Student: The target is an Nmd3 N-terminal domain-containing protein from Desulfurella, possibly just one domain of it: MKTNLYAQRNERLYLKNKKYKEPTVCKICGLVFIDGIWKKTEKPKGEYFEDVCPACRRIKDNYYGGILNLKSDILKSKKDEIVNLMKNKEKESENINPLRRIGKIEVVNDSEMNVYTTFEHLAVAIGKAILRAFKGDLEIKYKEDDKVARVYWIK

The starting design is a 78-residue minibinder: SEAAEEAILRRALRRILRLMESSDEDSIVTIMFADDDGGEVEFEFLIGPRDSELSDEEIERLWRRIRRRYEAQRRRRQ

Co-folded model of the target and the binder:
Amino acid sequence: MKTNLYAQRNERLYLKNKKYKEPTVCKICGLVFIDGIWKKTEKPKGEYFEDVCPACRRIKDNYYGGILNLKSDILKSKKDEIVNLMKNKEKESENINPLRRIGKIEVVNDSEMNVYTTFEHLAVAIGKAILRAFKGDLEIKYKEDDKVARVYWIK
Amino acid sequence: SEAAEEAILRRALRRILRLMESSDEDSIVTIMFADDDGGEVEFEFLIGPRDSELSDEEIERLWRRIRRRYEAQRRRRQ
């Protein structure tokens, strides 16, 4: 897997709140930019701008802030349980910031999978939750030259 | 038990040594271990490219640092 996704992109396009006028509605997911933040709320009654929110743009462009690798034989029997845990953490994280999403889940084999999140916070939160529930070893790595959280869980 | 504690600390040392030996760029790394007895150990450190392997003295200093960190974490959980 290639890990240097951000070196090839104009990072300004992926900033959370830069360049959006108010109100703006994301034409893909319906989030509303108002009061300086993206909110999950009803569309404005009056005039509004349309654009693509940072989360949807990241997903569309494979510009992920978090990359989580899960490696364990327990995936052979516990995969559904682990996926449910991940979805629950995503739901919790969305209540804090609706831009934090799982963008892609990639099954490598029956003992390994990769999870890509829009922002680093969710990948770290999922990794810690899996460690707590299933134990094992967790590594969270930040390289100096990018802003990607690389999270590795092994059991 | 003391044996279980020794095992988790040795696992931590081995992991950190592998990371230090294989790193090709400066990084901030957090590693965490959790066992079935509810124990949790967390270490945060900086790694980067090295000109040479760690000496025995450096490894011993690392081991002492791991032990001190573990003792501090355990004390906070009492």
């Amino acid at each position: 897997m290639k890990t240097n996704l951000y070196a090839q992109r104009n990072e300004r396009l992926y900033l959370k709140n830069k360049k959006y006028k108010e109100p703006t509605v994301c034409k893909i997911c319906g989030l509303v930019f108002i009061d300086g933040i993206w909110k999950k709320t009803e569309k404005p009654k009056g005039e509004y701008f349309e654009d693509v929110c940072p989360a949807c743009r990241r997903i569309k462009d494979n510009y992920y802030g978090g990359i989580l690798n899960l490696k364990s034989d327990i995936l052979k029997s516990k995969k559904d349980e682990i996926v449910n845990l991940m979805k629950n953490k995503e739901k919790e994280s969305e209540n804090i910031n609706p831009l934090r999403r799982i963008g892609k889940i990639e099954v490598v084999n029956d003992s390994e999978m990769n999870v890509y999140t829009t922002f680093e916070h969710l990948a770290v939160a999922i990794g810690k939750a899996i460690l707590r529930a299933f134990k094992g070893d967790l590594e969270i790595k930040y390289k100096e030259d990018d802003k990607v959280a690389r999270v590795y869980w092994i059991k | 038990s003391e044996a279980a504690e020794e095992a988790i600390l040795r696992r931590a040392l081995r992991r950190i040594l592998r990371l230090m030996e294989s790193s090709d760029e400066d990084s901030i790394v957090t590693i965490m271990f959790a066992d079935d007895d509810g124990g949790e150990v967390e270490f945060e450190f900086l790694i980067g490219p090295r000109d040479s392997e760690l000496s025995d003295e450096e490894i011993e200093r690392l081991w002492r640092r791991i032990r001190r960190r573990y003792e501090a974490q355990r004390r906070r959980r009492q």

How does it sit?

Tutor: Every structure and outcome here is predicted, and none is measured. The binder's first strand lies alongside a target strand, with backbone hydrogen bonds from binder D26, I28, T30, M32 and A34 to target E144, Y142, I140, L138 and G136, respectively. From the binder's first helix, R11 and R15 form salt bridges with target D137 and E139. Each step mutates the template, the best binder so far.

Student: Would you expect R15T+S27D to loosen the binder's hold?

Tutor: Yes, the predicted hold is far looser, with no reliable pose. Threonine cannot replace the salt bridge from helix residue R15 to target E139, while aspartate adds a charge where strand residue S27 rests on target K141. Either mutation could be responsible.

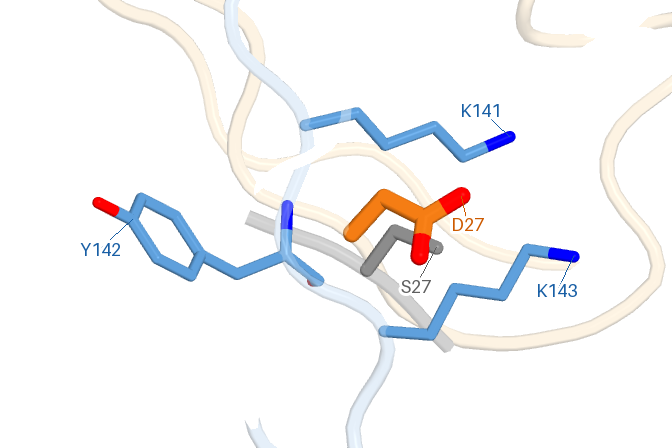
S27D is overlaid on the earlier pose near target K141, Y142 and K143, with the old side chain gray, the new one orange and target residues blue. In every panel, a dashed line is a polar contact in that particular model; only those that persist from model to model count as bonds in the text.

Student: Is E25D+V29I an upgrade or a downgrade?

Tutor: A large predicted downgrade, with no clear docking. Loop residue E25 forms a salt bridge with target K143, and strand residue V29 lies against target E139 and K141. Aspartate may fall short, or isoleucine may crowd the strand; this pair cannot tell us which.

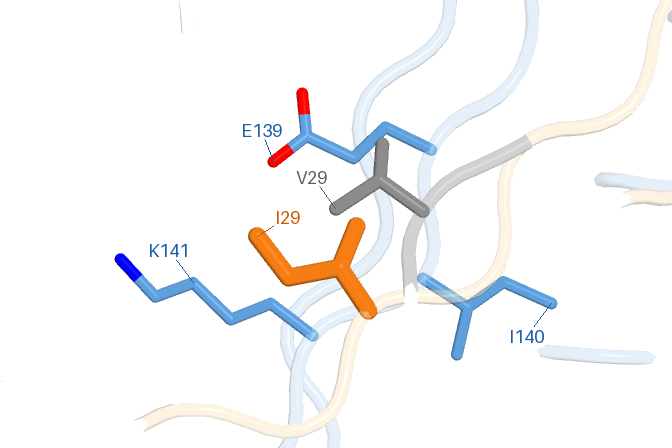
V29I is shown with target E139, I140 and K141.

Student: Does D36L make the binder stick better?

Tutor: No, predicted binding is far worse, and the placement becomes uncertain. D36, in the loop after the first strand, only grazes target K135 and K155. Still, a negative charge plausibly suits those lysines better than a hydrophobic leucine does.

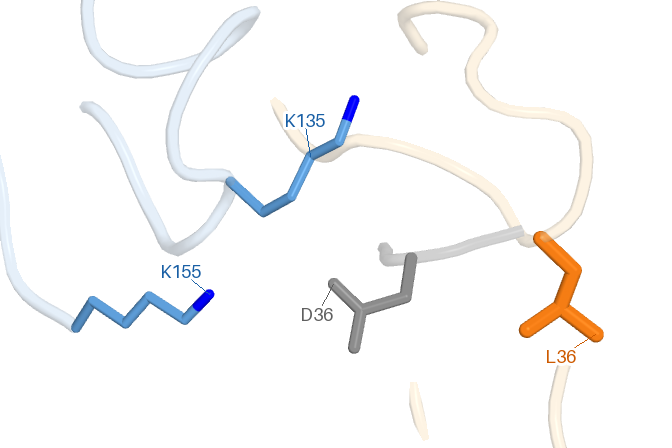
D36L is overlaid on the earlier pose near target K135 and K155.

Student: Would A34G loosen the hold?

Tutor: Yes, greatly, in a prediction that finds no dependable pose. On the binder's strand, A34 nestles against target L131 and K135 and bonds to the G136 backbone. Glycine removes the methyl group and adds flexibility, which may fray the pairing.

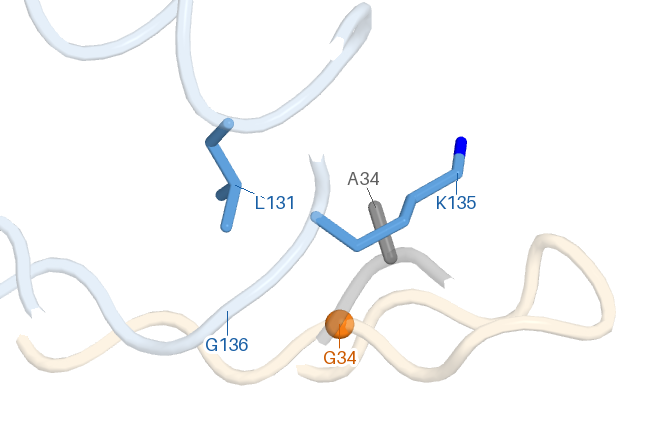
A34G is shown with target L131, K135 and G136.

Student: Is I28L an upgrade or a downgrade?

Tutor: A predicted upgrade, and it becomes the template. This strand position keeps its backbone bond to target Y142, and leucine also reaches target K2 and Y6. Branching farther from the backbone than isoleucine, it may fit that surface better.

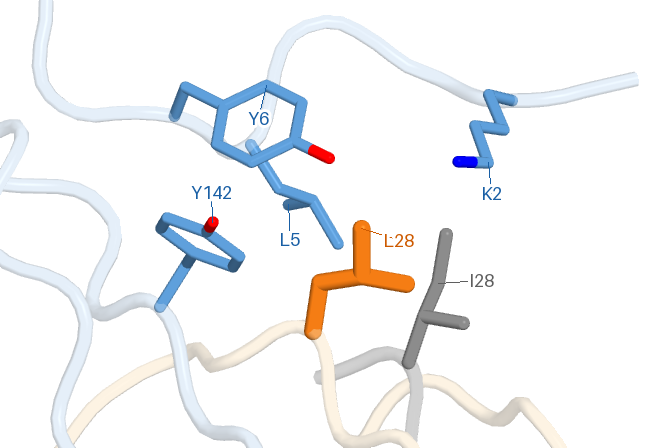
I28L is shown with target K2, L5, Y6 and Y142.

Student: Does L19K improve binding?

Tutor: No, computed binding is much worse, without a settled pose. L19 leans from the binder's first helix onto target E139. Lysine looks like a natural partner for glutamate, but leucine's hydrophobic packing may matter more here.

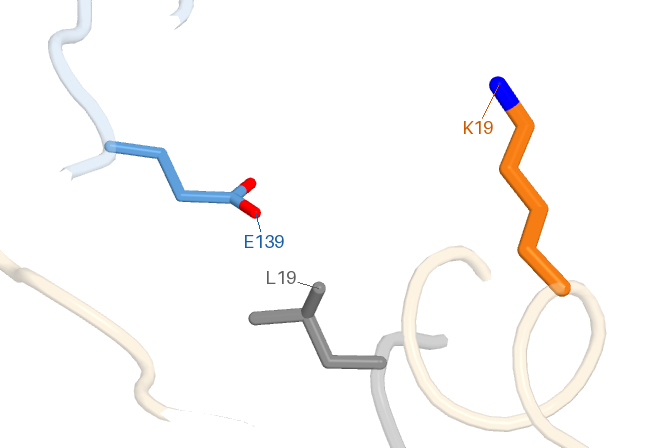
L19K is overlaid on the earlier pose near target E139.

Student: Would you expect L28W to weaken the grip?

Tutor: Yes, the modelled grip is far weaker. The backbone bond to target Y142 survives, but the contacts with target K2 and Y6 vanish. The binder shifts, and its D26 stops packing against target E144. Tryptophan is probably too bulky for the space leucine occupies.

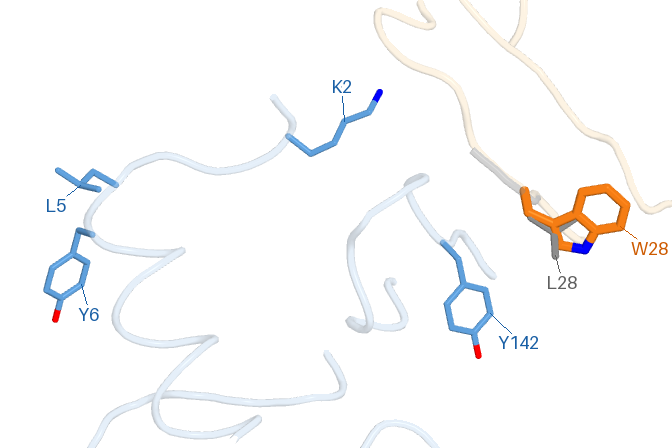
L28W is shown with target K2, L5, Y6 and Y142.

Student: Is F33L a step up or down?

Tutor: A large step up in the prediction, so it joins I28L in the template. Both side chains lie against target D137 from the binder's strand, so the contacts do not explain the gain. The smaller leucine may simply be easier to accommodate.

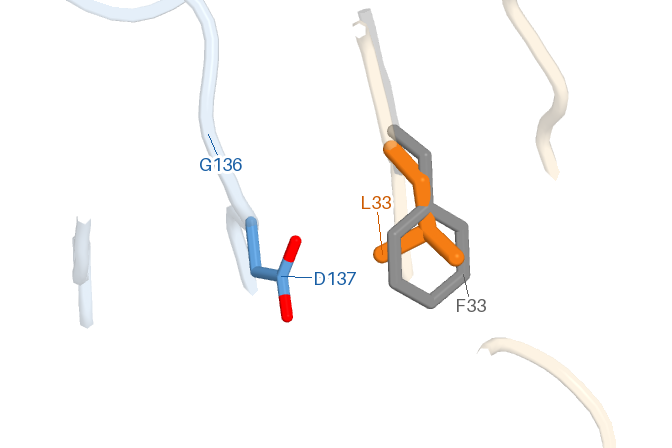
F33L is shown with target G136 and D137.

Student: Does L19Q help the binder stick?

Tutor: No, predicted binding falls sharply, and no convincing pose remains. Neutral glutamine fares badly, as lysine does, in place of the leucine against target E139. That suggests the problem is losing a hydrophobic side chain, which may also support the binder's own helix.

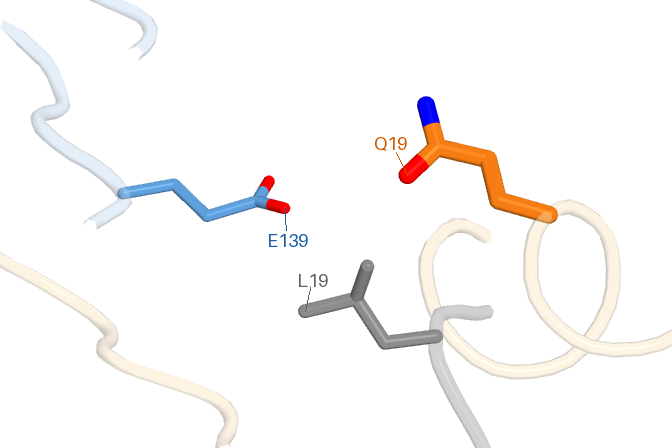
L19Q is overlaid on the earlier pose near target E139.

Student: Would E25S+D26R loosen the hold?

Tutor: No, the predicted hold tightens, and both mutations enter the template. In the loop before the binder's strand, D26 puts a negative charge beside target E144. Arginine turns that repulsion into a salt bridge, keeping the packing and backbone bond. Meanwhile, S25 only brushes target K143, where E25 packs. The charge reversal is an appealing explanation, but neither mutation is tested alone.

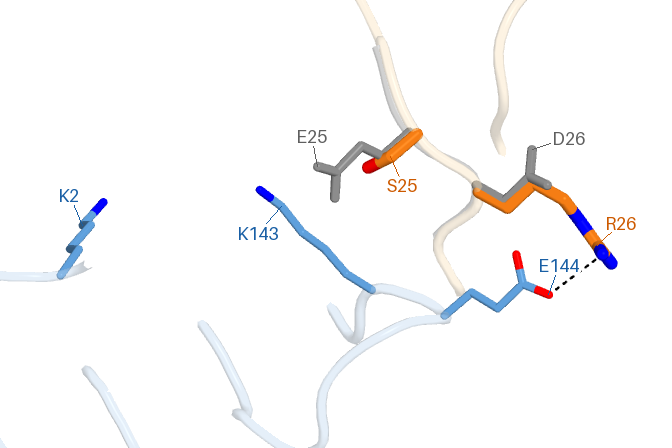
E25S+D26R is shown with target K2, K143 and E144.

Student: Is T30K an upgrade or a downgrade?

Tutor: A steep predicted downgrade, leaving the docking unresolved. T30 bonds to the backbone of target I140 in the middle of the paired strands. Lysine could make that bond too, so the cause may be its length, its charge or the loss of threonine's preference for strands.

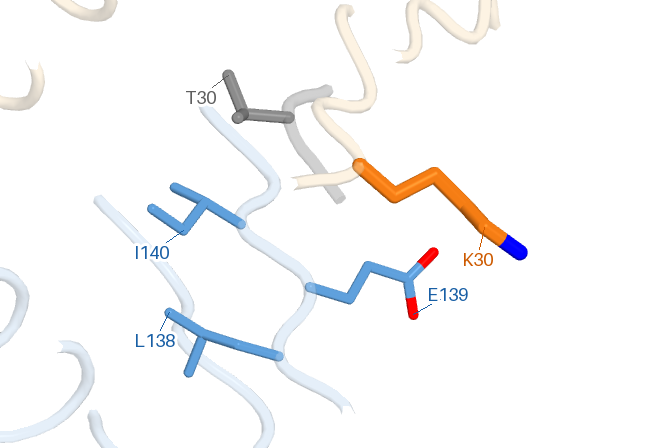
T30K is shown with target L138, E139 and I140.

Student: Does L19Q+A34M make binding stronger?

Tutor: No, it is predicted to be far weaker, with no trustworthy pose. The binder loses its leucine against target E139 and gains a long side chain where alanine meets target L131 and K135. L19Q is very damaging alone, so we learn little about A34M.

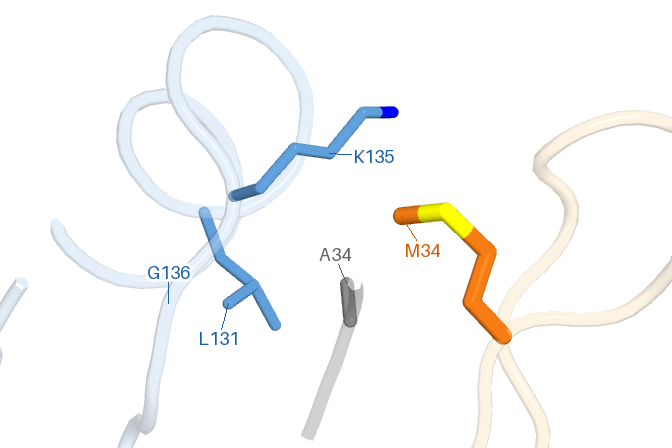
A34M is overlaid on the earlier pose near target L131, K135 and G136.

Student: Would you expect M32S to loosen the hold?

Tutor: Yes, the computed hold loosens. From the binder's strand, M32 packs against target K128, L131 and L138. Serine retains the backbone bond to L138 but loses all that packing. The two leucines and the lysine's hydrocarbon stem seem to favor a longer, nonpolar partner.

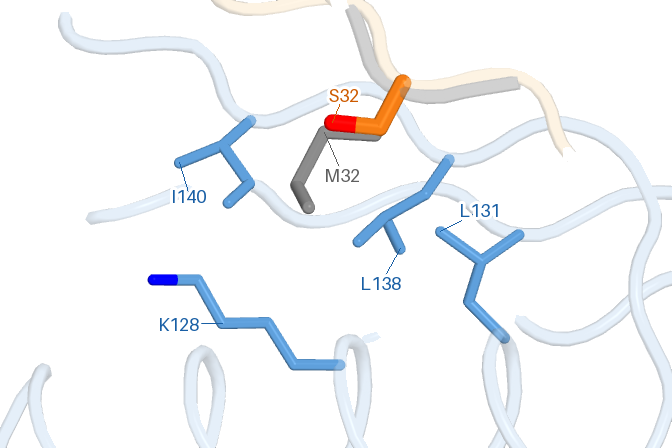
M32S is shown with target K128, L131, L138 and I140.

Student: Is L19Q+D36E an upgrade or a downgrade?

Tutor: A major predicted downgrade, with no definite placement. In this template, binder D36 forms a salt bridge with target K155, and glutamate preserves the charge needed. Losing L19 against target E139 could account for the whole decline.

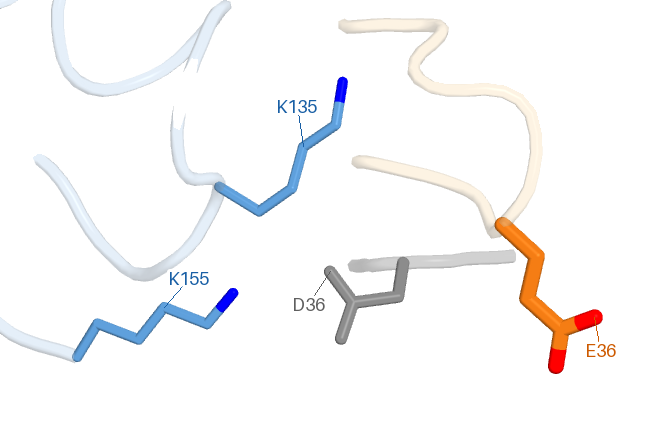
D36E is overlaid on the earlier pose near target K135 and K155.

Student: Does D36E alone make the binder stick better?

Tutor: No, predicted binding stays roughly level, and the template keeps D36. Glutamate maintains the salt bridge with target K155 and adds packing against target K135, without evident benefit. Either acid appears to serve, which points to L19Q in the previous step.

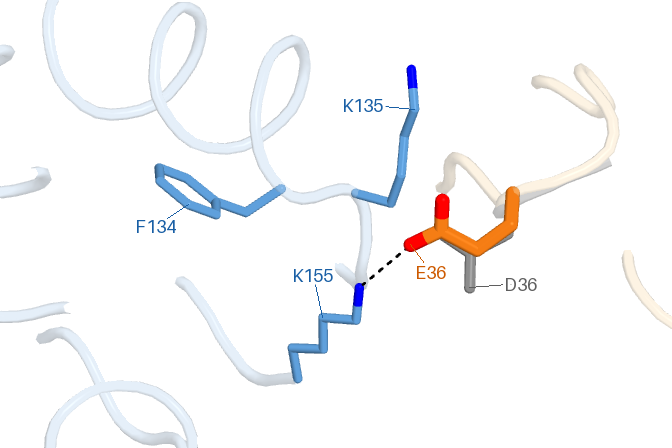
D36E is shown with target F134, K135 and K155.

Student: Would D35F weaken the grip?

Tutor: Yes, the predicted grip is much weaker, and the pose becomes doubtful. D35, at the end of the binder's strand, makes only glancing contact with target K135, which hardly explains so large a loss. Perhaps its charge helps, or an aromatic ring disturbs the adjoining loop.

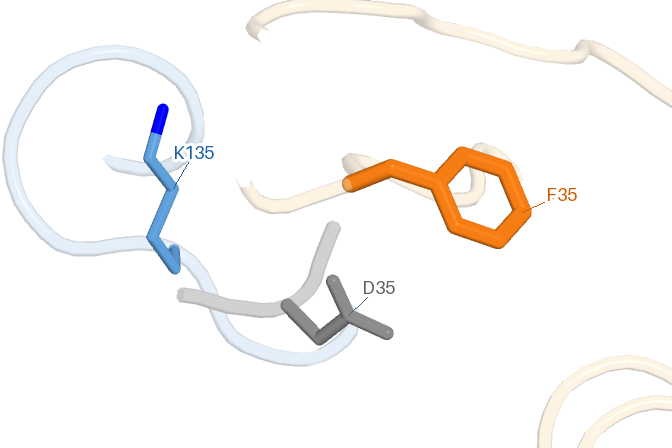
D35F is overlaid on the earlier pose near target K135.

Student: Is M32S+A34M a step up or down?

Tutor: A long step down in the prediction, with no credible docking. Both strand positions normally touch target L131, and methionine at 34 does not make up for its removal at 32. M32S alone keeps a pose, so A34M seems to add harm, perhaps by crowding target L131 and K135.

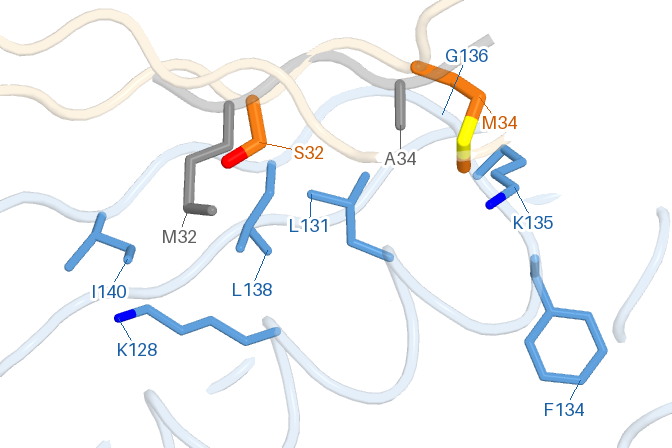
M32S+A34M is overlaid on the earlier pose near target K128, L131, K135 and L138.

Student: Does A34M+R74K improve binding?

Tutor: No, modelled binding is far worse, again without a reliable pose. R74, in the binder's second helix, has no lasting target contact, and lysine keeps its charge. Crowding where A34 meets target L131 and K135 is the likelier cause, though A34M is never tested alone.

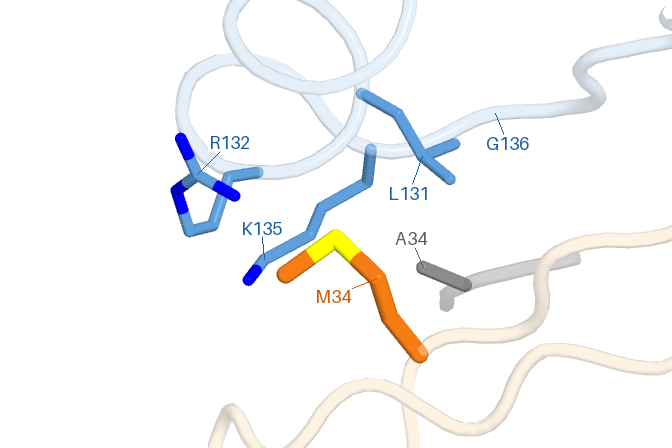
A34M is overlaid on the earlier pose near target L131, R132, K135 and G136.

Student: Which design comes out best?

Tutor: The one carrying E25S+D26R+I28L+F33L, predicted to bind far better than the start, with a confidently modelled interface: SEAAEEAILRRALRRILRLMESSDSRSLVTIMLADDDGGEVEFEFLIGPRDSELSDEEIERLWRRIRRRYEAQRRRRQ

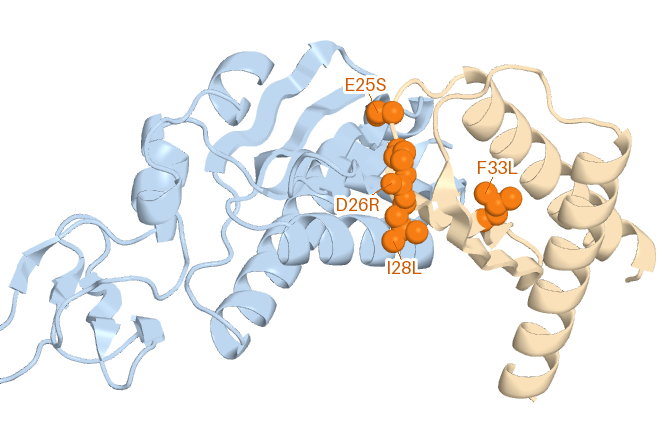
The final complex shows the target in pale blue and the binder in pale orange, with side chains that differ from the start as orange spheres.

Student: What does this target want from a binder?

Tutor: The predictions favor a strand paired through binder positions 26, 28, 30, 32 and 34 with the target backbone from E144 to G136. Along it, they prefer leucine at 28 and 33, threonine over lysine at 30, methionine at 32 against target L131 and L138, and a small alanine at 34. Binder S27 and V29 rest on target K141, and hydrophobic L19 covers target E139.

They also favor complementary charges: binder R11 and R15 facing target D137 and E139, arginine at 26 facing target E144 (tested only with S25), and either acid at 36 facing target K155.

They argue against lysine or glutamine at 19, tryptophan at 28, serine at 32, glycine and probably methionine at 34, and hydrophobic replacements for the acids at 35 and 36.